# Fitting a minibinder to an Aha1-like protein from Truepera

A tryptophan sits on a strand of this target, in a site it shares with phenylalanines, a proline-bearing loop and a glutamate-rich helical stretch. The target is the Activator of Hsp90 ATPase homologue 1/2-like C-terminal domain-containing protein from Truepera, and the binder has 63 residues in three helices. All structures and binding changes here are computer predictions, not lab measurements.

Target sequence: MDYIYTRDGRLRVWETFRRVTPQELYSYWTDPAKLKMWWPDEATIDAVPGGHYSYTFTQPDQTLSGVFSEVLAGKRLAFSWAWASEPGSARQVVVDFEKRDADTLLTVTHGTYGGGEAETREREEHLEGWQHFLGKLKRATKPA

Starting binder: MSREELEEIVRRVIEERRRRNGGRPIRLTATTAMWFFVMLRFYIDDDDDFREAWDILMEMVRR

Backbone model:
Amino acid sequence: MDYIYTRDGRLRVWETFRRVTPQELYSYWTDPAKLKMWWPDEATIDAVPGGHYSYTFTQPDQTLSGVFSEVLAGKRLAFSWAWASEPGSARQVVVDFEKRDADTLLTVTHGTYGGGEAETREREEHLEGWQHFLGKLKRATKPA
Amino acid sequence: MSREELEEIVRRVIEERRRRNGGRPIRLTATTAMWFFVMLRFYIDDDDDFREAWDILMEMVRR
Repeated sequence: MDYIYTRDGRLRVWETFRRVTPQELYSYWTDPAKLKMWWPDEATIDAVPGGHYSYTFTQPDQTLSGVFSEVLAGKRLAFSWAWASEPGSARQVVVDFEKRDADTLLTVTHGTYGGGEAETREREEHLEGWQHFLGKLKRATKPA
Repeated sequence: MSREELEEIVRRVIEERRRRNGGRPIRLTATTAMWFFVMLRFYIDDDDDFREAWDILMEMVRR
């Protein structure tokens, strides 16, 4: 699992998911039952342009929410990202799904972050969060 | 795990966060709280142990 910090201040993380189709991997981002296998404890999601989502974590008792701007089944999700406790700190996430033979390349792009110490730390914390949860996603989608 | 073992793990994770902050006090934003979750889950798999470790973390960070 690799990452870069882009020149325009975004975080990009990617991983190859073995023997899973883009459509199946996409369903782990849009089906609440599958989403709860790797990321939030509870999820409400309306995966259409302009649709809302709300992901609840029991510990540390936090709610992540946002609005979808792009929903291309099996190809792309784009959505805003804001903690309910910190509504002024919204960001944008794009998730790309690309077919690679029998596999799927998943790329998460998150941003934008300014150059100050607080935002640099936040980007680092988001990177480690993505590494953790995408690791869980990889285990949840592992071929039998 | 014993409470003493859980306290040592929590202390090490707090020290790592402070080191990355340049020694400044920890501000428990939502993102930093999720970072603590991730870091503690790296060491602690059992849900009861994790819950106790989380309580210890909250006690230590608020001091």

Binder helix 2 lies across the site, touching that tryptophan, target Trp83. Each round mutates the reference, the best binder so far, and is compared with it. Residues are the binder's unless marked as the target's.

## Round 1: What do R17Q and R41E do?

Arg17 in helix 1 forms salt bridges with target Glu124 and Glu125. Arg41 in helix 2 grazes target His132.

Result: Predicted binding is improved, and both mutations carry forward. Gln17 hydrogen-bonds to target Glu125, while Glu41 hydrogen-bonds to target His132 and pairs with target Lys136. That lysine probably favors an acidic neighbor, though neither mutation is tested alone.

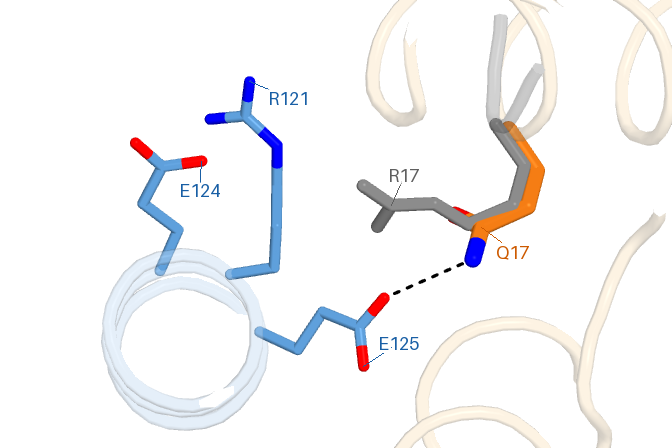
R17Q (old side chain gray, new orange) beside target Arg121, Glu124 and Glu125 (blue). Only one of the repeated predictions is pictured each time, with dashes for its possible hydrogen bonds; the text goes by what most predictions agree on, which may be fewer bonds.

## Round 2: What about R20I, T31V and T32I?

Arg20 in helix 1 pairs with target Glu128. In helix 2, Thr31 and Thr32 hydrogen-bond to target His126 and Glu125, respectively.

Result: Predicted binding is greatly reduced, and the binder cannot be placed reliably. Stripping polar partners from this charged surface may be why.

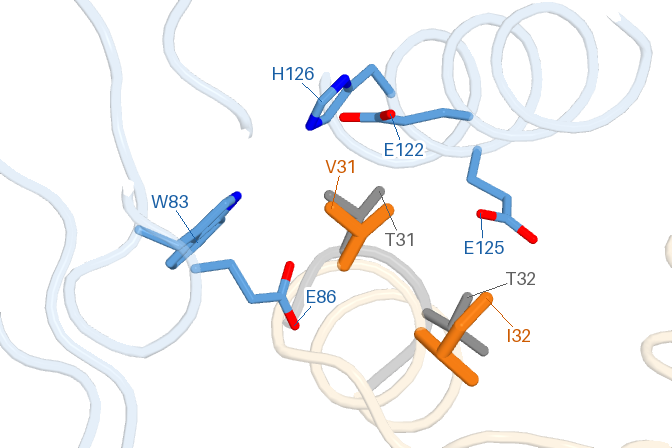
T31V and T32I near target Glu122, Glu125 and His126.

## Round 3: How do Q17N, V38A, E41F and F50K fare?

Gln17 bonds to target Glu125, Val38 rests on target His132 and Phe133, and Glu41 engages target His132 and Lys136. Phe50 in helix 3 brushes target Gln59.

Result: The set is expected to hurt badly. No dependable complex emerges, perhaps because packing and a salt bridge go together.

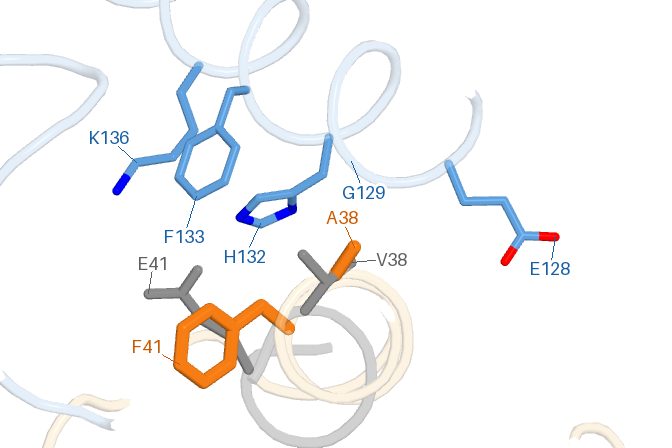
V38A and E41F near target His132, Phe133 and Lys136.

## Round 4: What follows from N21V, T32V and R51A?

Asn21 (helix 1) and Arg51 (helix 3) skim target Arg121 and Gln59, respectively. Thr32 hydrogen-bonds to target Glu125.

Result: These mutations are expected to help, and they join the reference. Val21 packs against target Arg121, Val32 only grazes target Glu125, and Ala51 makes no lasting contact. The new packing may outweigh the lost hydrogen bond.

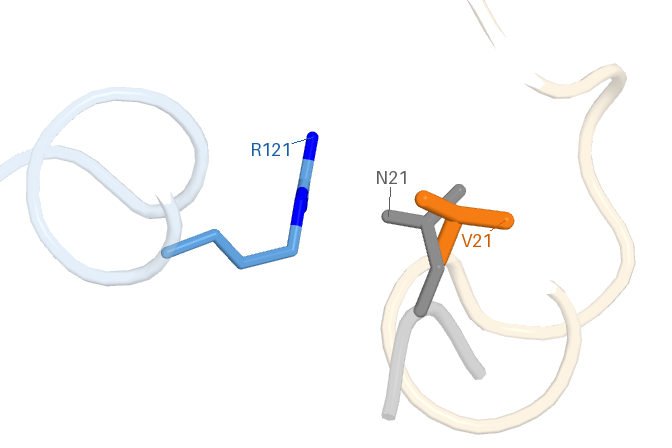
N21V beside target Arg121.

## Round 5: What do R20F, R24L, A30F and F37W change?

Arg20 and loop residue Arg24 pair with target Glu128 and Glu117. In helix 2, Ala30 nestles against target Gln62 and Trp83, and Phe37 against target Gln59, Pro60 and Phe133.

Result: Predicted binding falls sharply, leaving the placement uncertain. Lost salt bridges and crowding are both plausible causes.

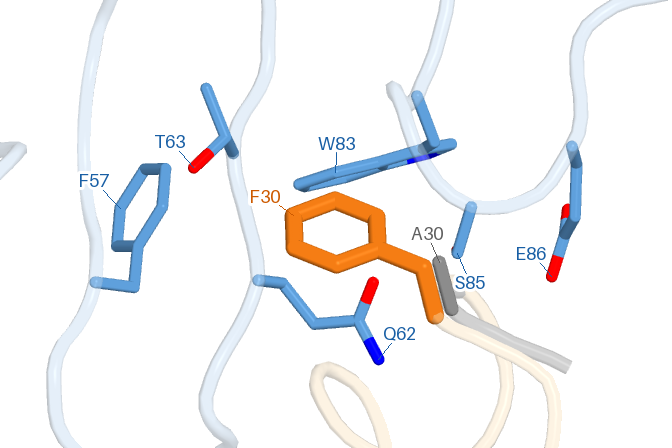
A30F, overlaid on the reference pose, near target Gln62, Trp83 and Glu86.

## Round 6: What about T29H, T31K, A33F and M34F?

Loop residue Thr29 brushes target Glu86, Thr31 hydrogen-bonds to target Glu122 and His126, and Ala33 touches target Pro60. Met34 sits among target Phe57, Pro60, Trp83 and Phe133.

Result: Predicted binding is much reduced, with no trustworthy structure. A rigid ring may fit poorly where flexible methionine does well, though the other mutations could be responsible.

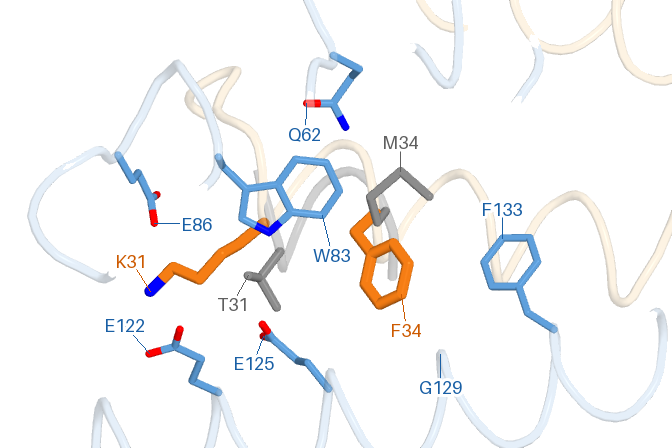
M34F and T31K near target Trp83, Glu122 and Phe133.

## Round 7: How do A30V, A33E and F50Y fare?

Ala30 meets target Gln62, Trp83 and Glu86, Ala33 target Pro60, and Phe50 target Gln59.

Result: The trio is expected to hurt considerably. Val30 adds packing against target Glu86, Glu33 hydrogen-bonds to target Gln62, and Tyr50 to the backbone of target Gln59. Yet Thr31 loses its bond to target Glu122 and Val38 leaves target Phe133, suggesting that added bulk shifts helix 2.

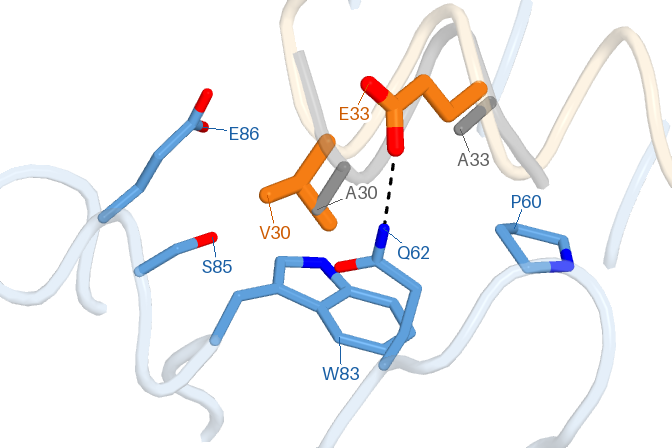
A30V and A33E near target Pro60, Gln62 and Trp83.

## Round 8: What do R20Y, M34W and F37D do?

Arg20 pairs with target Glu128, while Met34 and Phe37 both contact target Pro60 and Phe133.

Result: Predicted binding drops steeply, and the pose is unresolved. Tryptophan may overfill the hydrophobic patch, and aspartate would bring charge into it.

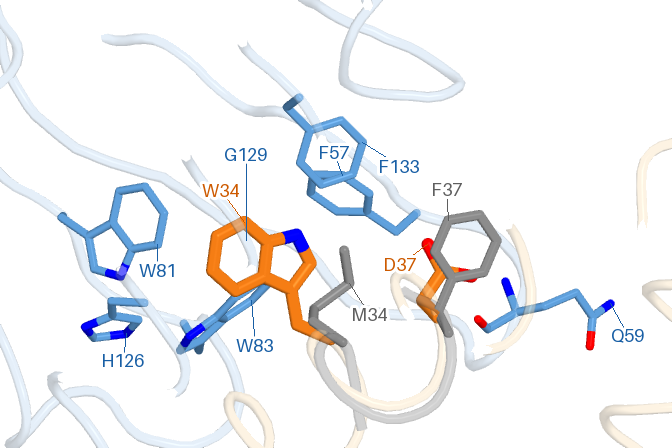
M34W and F37D near target Phe57, Trp83 and Phe133.

## Round 9: What comes of T29Y, A30K and F37V?

Thr29 skims target Glu86, Ala30 abuts target Trp83, and Phe37 spans target Pro60 and Phe133.

Result: A large loss of binding is predicted, without a reliable arrangement. Lysine may be too long for alanine's place.

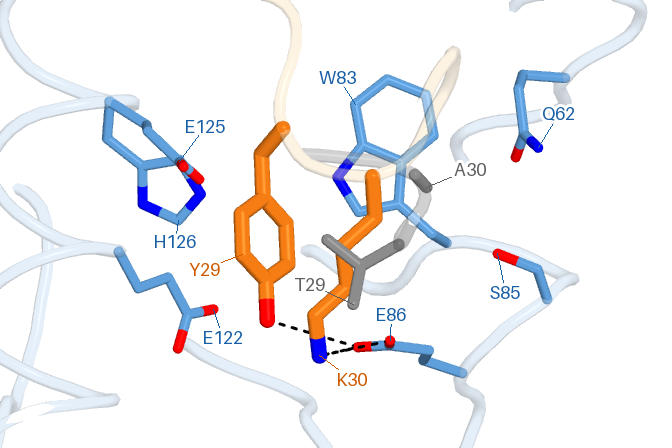
A30K and T29Y near target Gln62, Trp83 and Glu86.

## Round 10: What about R24E, V32Y and E41H?

Arg24 and Glu41 form salt bridges with target Glu117 and Lys136, respectively. Val32 grazes target Glu125.

Result: Predicted binding is strongly reduced. The new contacts are uncertain, but disrupted charge pairing is a likely factor.

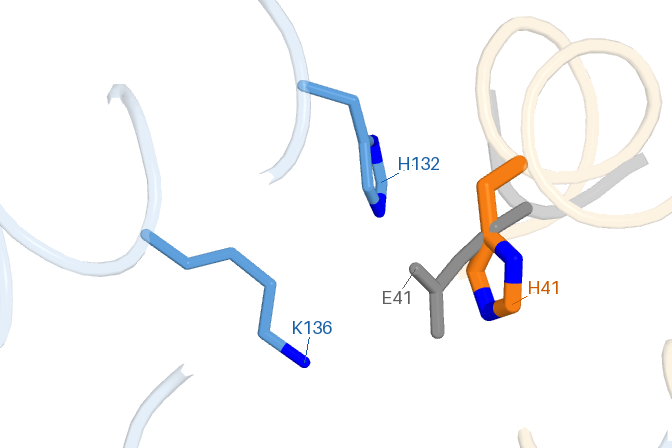
E41H beside target His132 and Lys136.

## Round 11: What do R20Q, A30I and V32A change?

Arg20 pairs with target Glu128, Ala30 lies against target Gln62 and Trp83, and Val32 skims target Glu125.

Result: This combination is expected to hurt greatly, and it yields no clear pose. Isoleucine may crowd the site, while glutamine cannot keep the salt bridge.

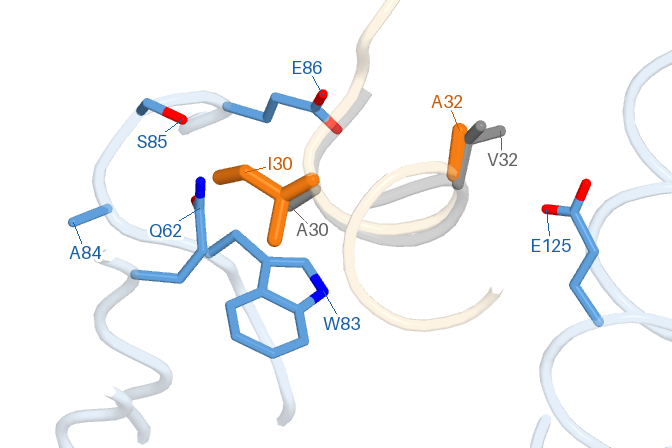
A30I and V32A near target Gln62, Trp83 and Glu125.

## Round 12: How do A30V, A33G and F50Y fare?

Ala30 touches target Trp83, Ala33 target Pro60, and Phe50 target Gln59.

Result: Predicted binding is far lower, and placement is unreliable. A30V and F50Y recur from round 7, hinting that Glu33 is not the only problem there.

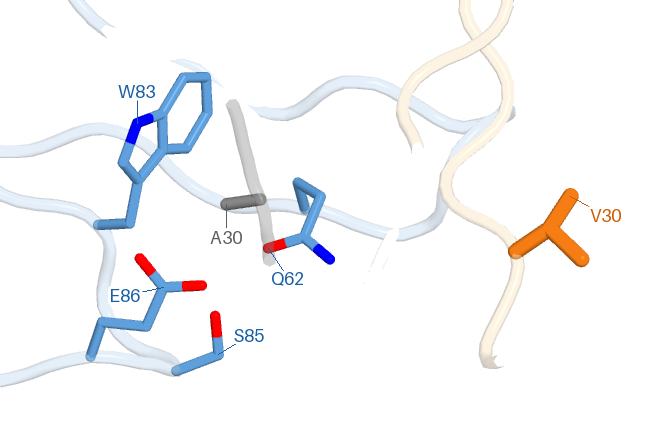
A30V, overlaid on the reference pose, near target Gln62 and Trp83.

## Round 13: What follows from T31S, A33L and F37P?

Thr31 bonds to target Glu122 and His126. Ala33 and Phe37 share target Pro60.

Result: Predicted binding is heavily reduced. Ser31 switches to target Glu125, and although Leu33 and Pro37 keep target Pro60, Met34 loses target Phe133. Proline may distort helix 2.

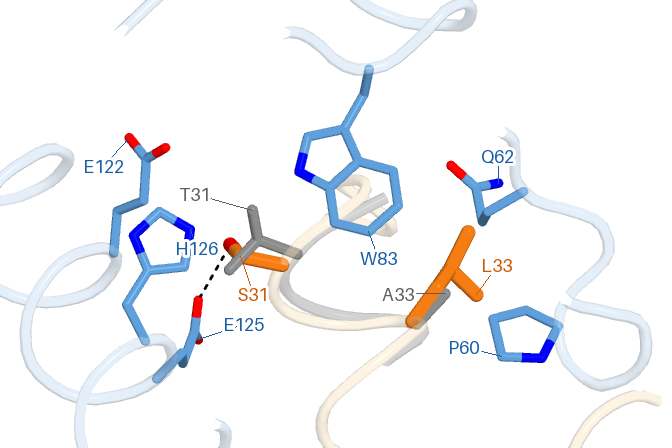
T31S and A33L near target Pro60, Glu125 and His126.

## Round 14: What do R20Q, R24M, A30T and A33V do?

The arginines pair with target Glu128 and Glu117, and the alanines rest against target Trp83 and Pro60.

Result: Binding is expected to suffer severely, with no credible complex. Lost charges and branched side chains in tight spots could both contribute.

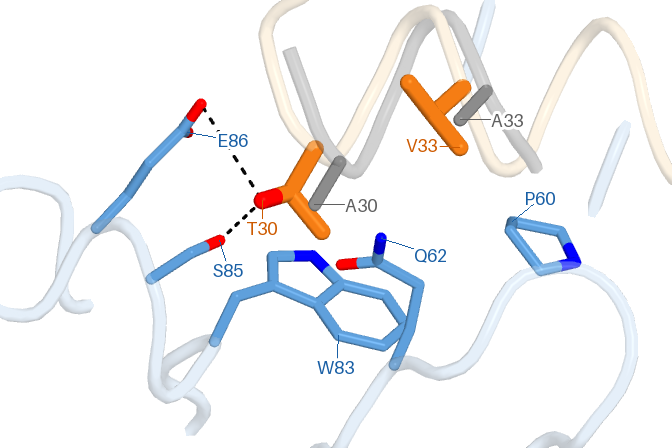
A30T and A33V near target Pro60, Gln62 and Trp83.

## Round 15: What about V38T and E41L?

Val38 leans on target His132 and Phe133, and Glu41 engages target His132 and Lys136.

Result: Predicted binding falls a long way, leaving contacts undefined. Leucine cannot make glutamate's polar bonds, and threonine may suit the aromatic surface less.

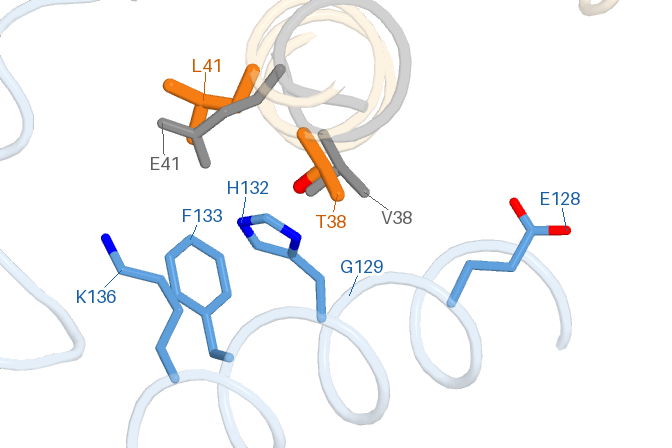
V38T and E41L near target His132, Phe133 and Lys136.

## Round 16: How do R27E, F37I and F42N fare?

Phe37 touches target Gln59, Pro60 and Phe133. Arg27 (loop) and Phe42 (helix 2) have no regular target partner.

Result: Predicted binding is improved, making this the reference. Ile37 keeps target Gln59 and Pro60 but loses target Phe133, while Glu27 and Asn42 make no lasting contact. The contacts do not explain the gain.

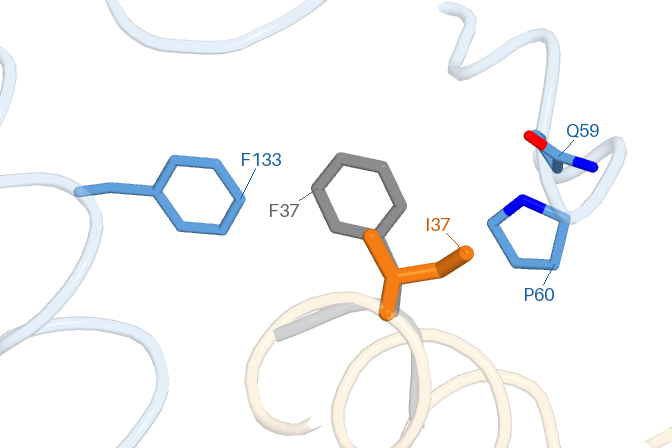
F37I beside target Gln59, Pro60 and Phe133.

## Round 17: What comes of T29R, W35G and V38T?

Trp35 in helix 2 lies along target Glu125 and Glu128, hydrogen-bonding to the latter. Thr29 brushes target Glu86, and Val38 meets target His132 and Phe133.

Result: The mutations are expected to hurt substantially. Arg29 pairs with target Glu125 but approaches the positive target Arg121, Thr38 retains valine's partners, and Gly35 loses contact. Removing the large indole ring probably contributes.

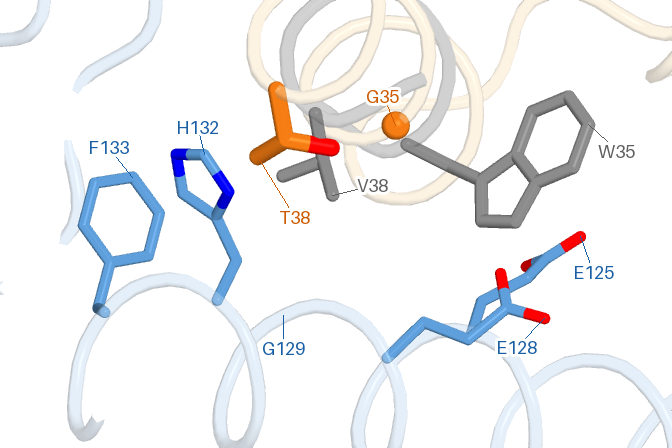
V38T and W35G near target Glu125, Glu128 and His132.

## Round 18: What do R12K, M39Q, F50V and M60K change?

Met39 in helix 2 packs against target Glu128, and Phe50 against target Gln59. Arg12 (helix 1) and Met60 (helix 3) lack stable target contacts.

Result: The set is expected to help and carries forward. Gln39 and Val50 only graze the same partners, but Asn42 now hydrogen-bonds to target His132, which may account for some of the gain.

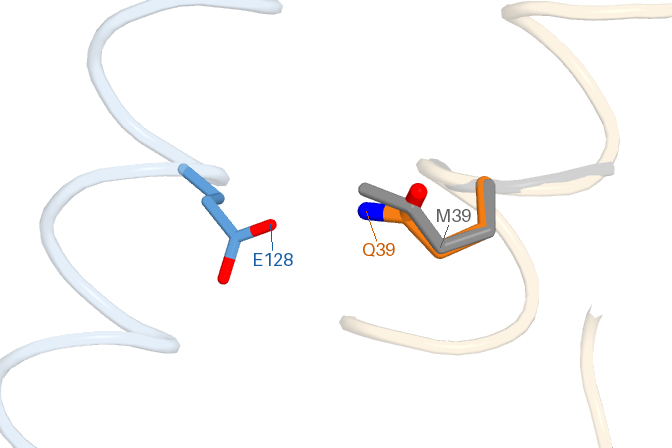
M39Q beside target Glu128.

## Round 19: What about S2T, E16K and W54Y?

Trp54 in helix 3 covers target Gln59 and Pro60. Ser2, near the N-terminus, and Glu16 in helix 1 make no consistent target contact.

Result: Predicted binding is sharply reduced, with no dependable pose. Tyrosine may cover the target loop less well.

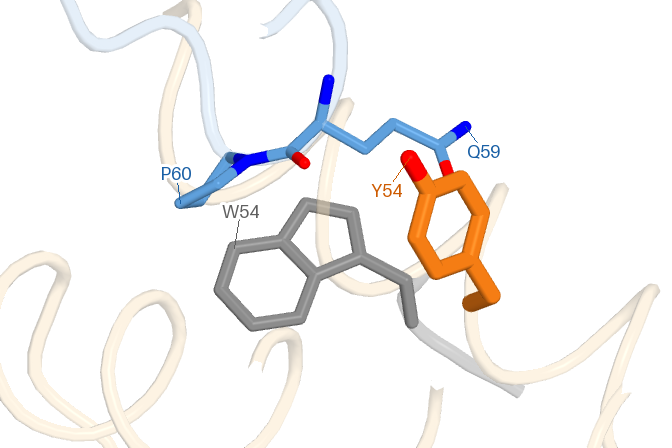
W54Y, overlaid on the reference pose, beside target Gln59 and Pro60.

## What does this target want?

The best design comes from round 18 and combines the mutations of rounds 1, 4, 16 and 18. Its modelled interface is confident, and its predicted binding is far better than the starting binder's.

Final binder: MSREELEEIVRKVIEEQRRRVGGRPIELTATVAMWFIVQLENYIDDDDDVAEAWDILMEKVRR

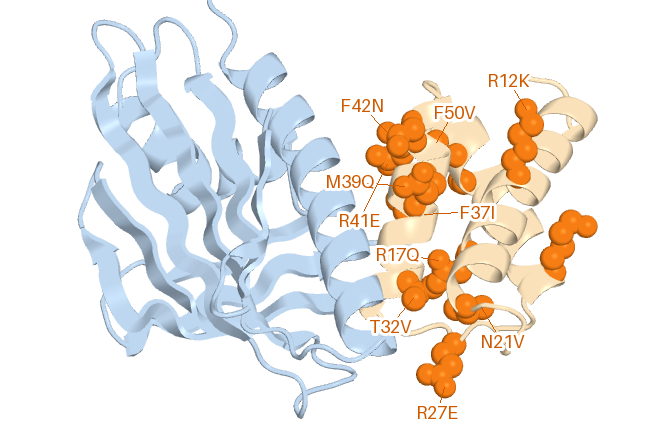
The final complex, with the target pale blue, the binder pale orange and side chains changed from the start as orange spheres.

The predictions favor a closely fitted helix 2, although mutations always come in groups, so each preference is an inference. Small Ala30 and Ala33 suit target Trp83 and Pro60, and flexible Met34 suits the aromatic patch. Hydrophobic Ile37 and Val38 pack alongside it, with the broad rings of Trp35 and Trp54 on the flanks.

Around that core, the predictions favor matched polar partners: Arg20 and Arg24 for target Glu128 and Glu117, Gln17 for target Glu125, Thr31 for target Glu122 and His126, and acidic Glu41 for target His132 and Lys136. Asn42 adds a hydrogen bond, and Val21 adds packing against target Arg121.

They disfavor bulk at binder positions 30, 33 and 34, glycine or proline within helix 2, and giving up the salt bridges at the rim.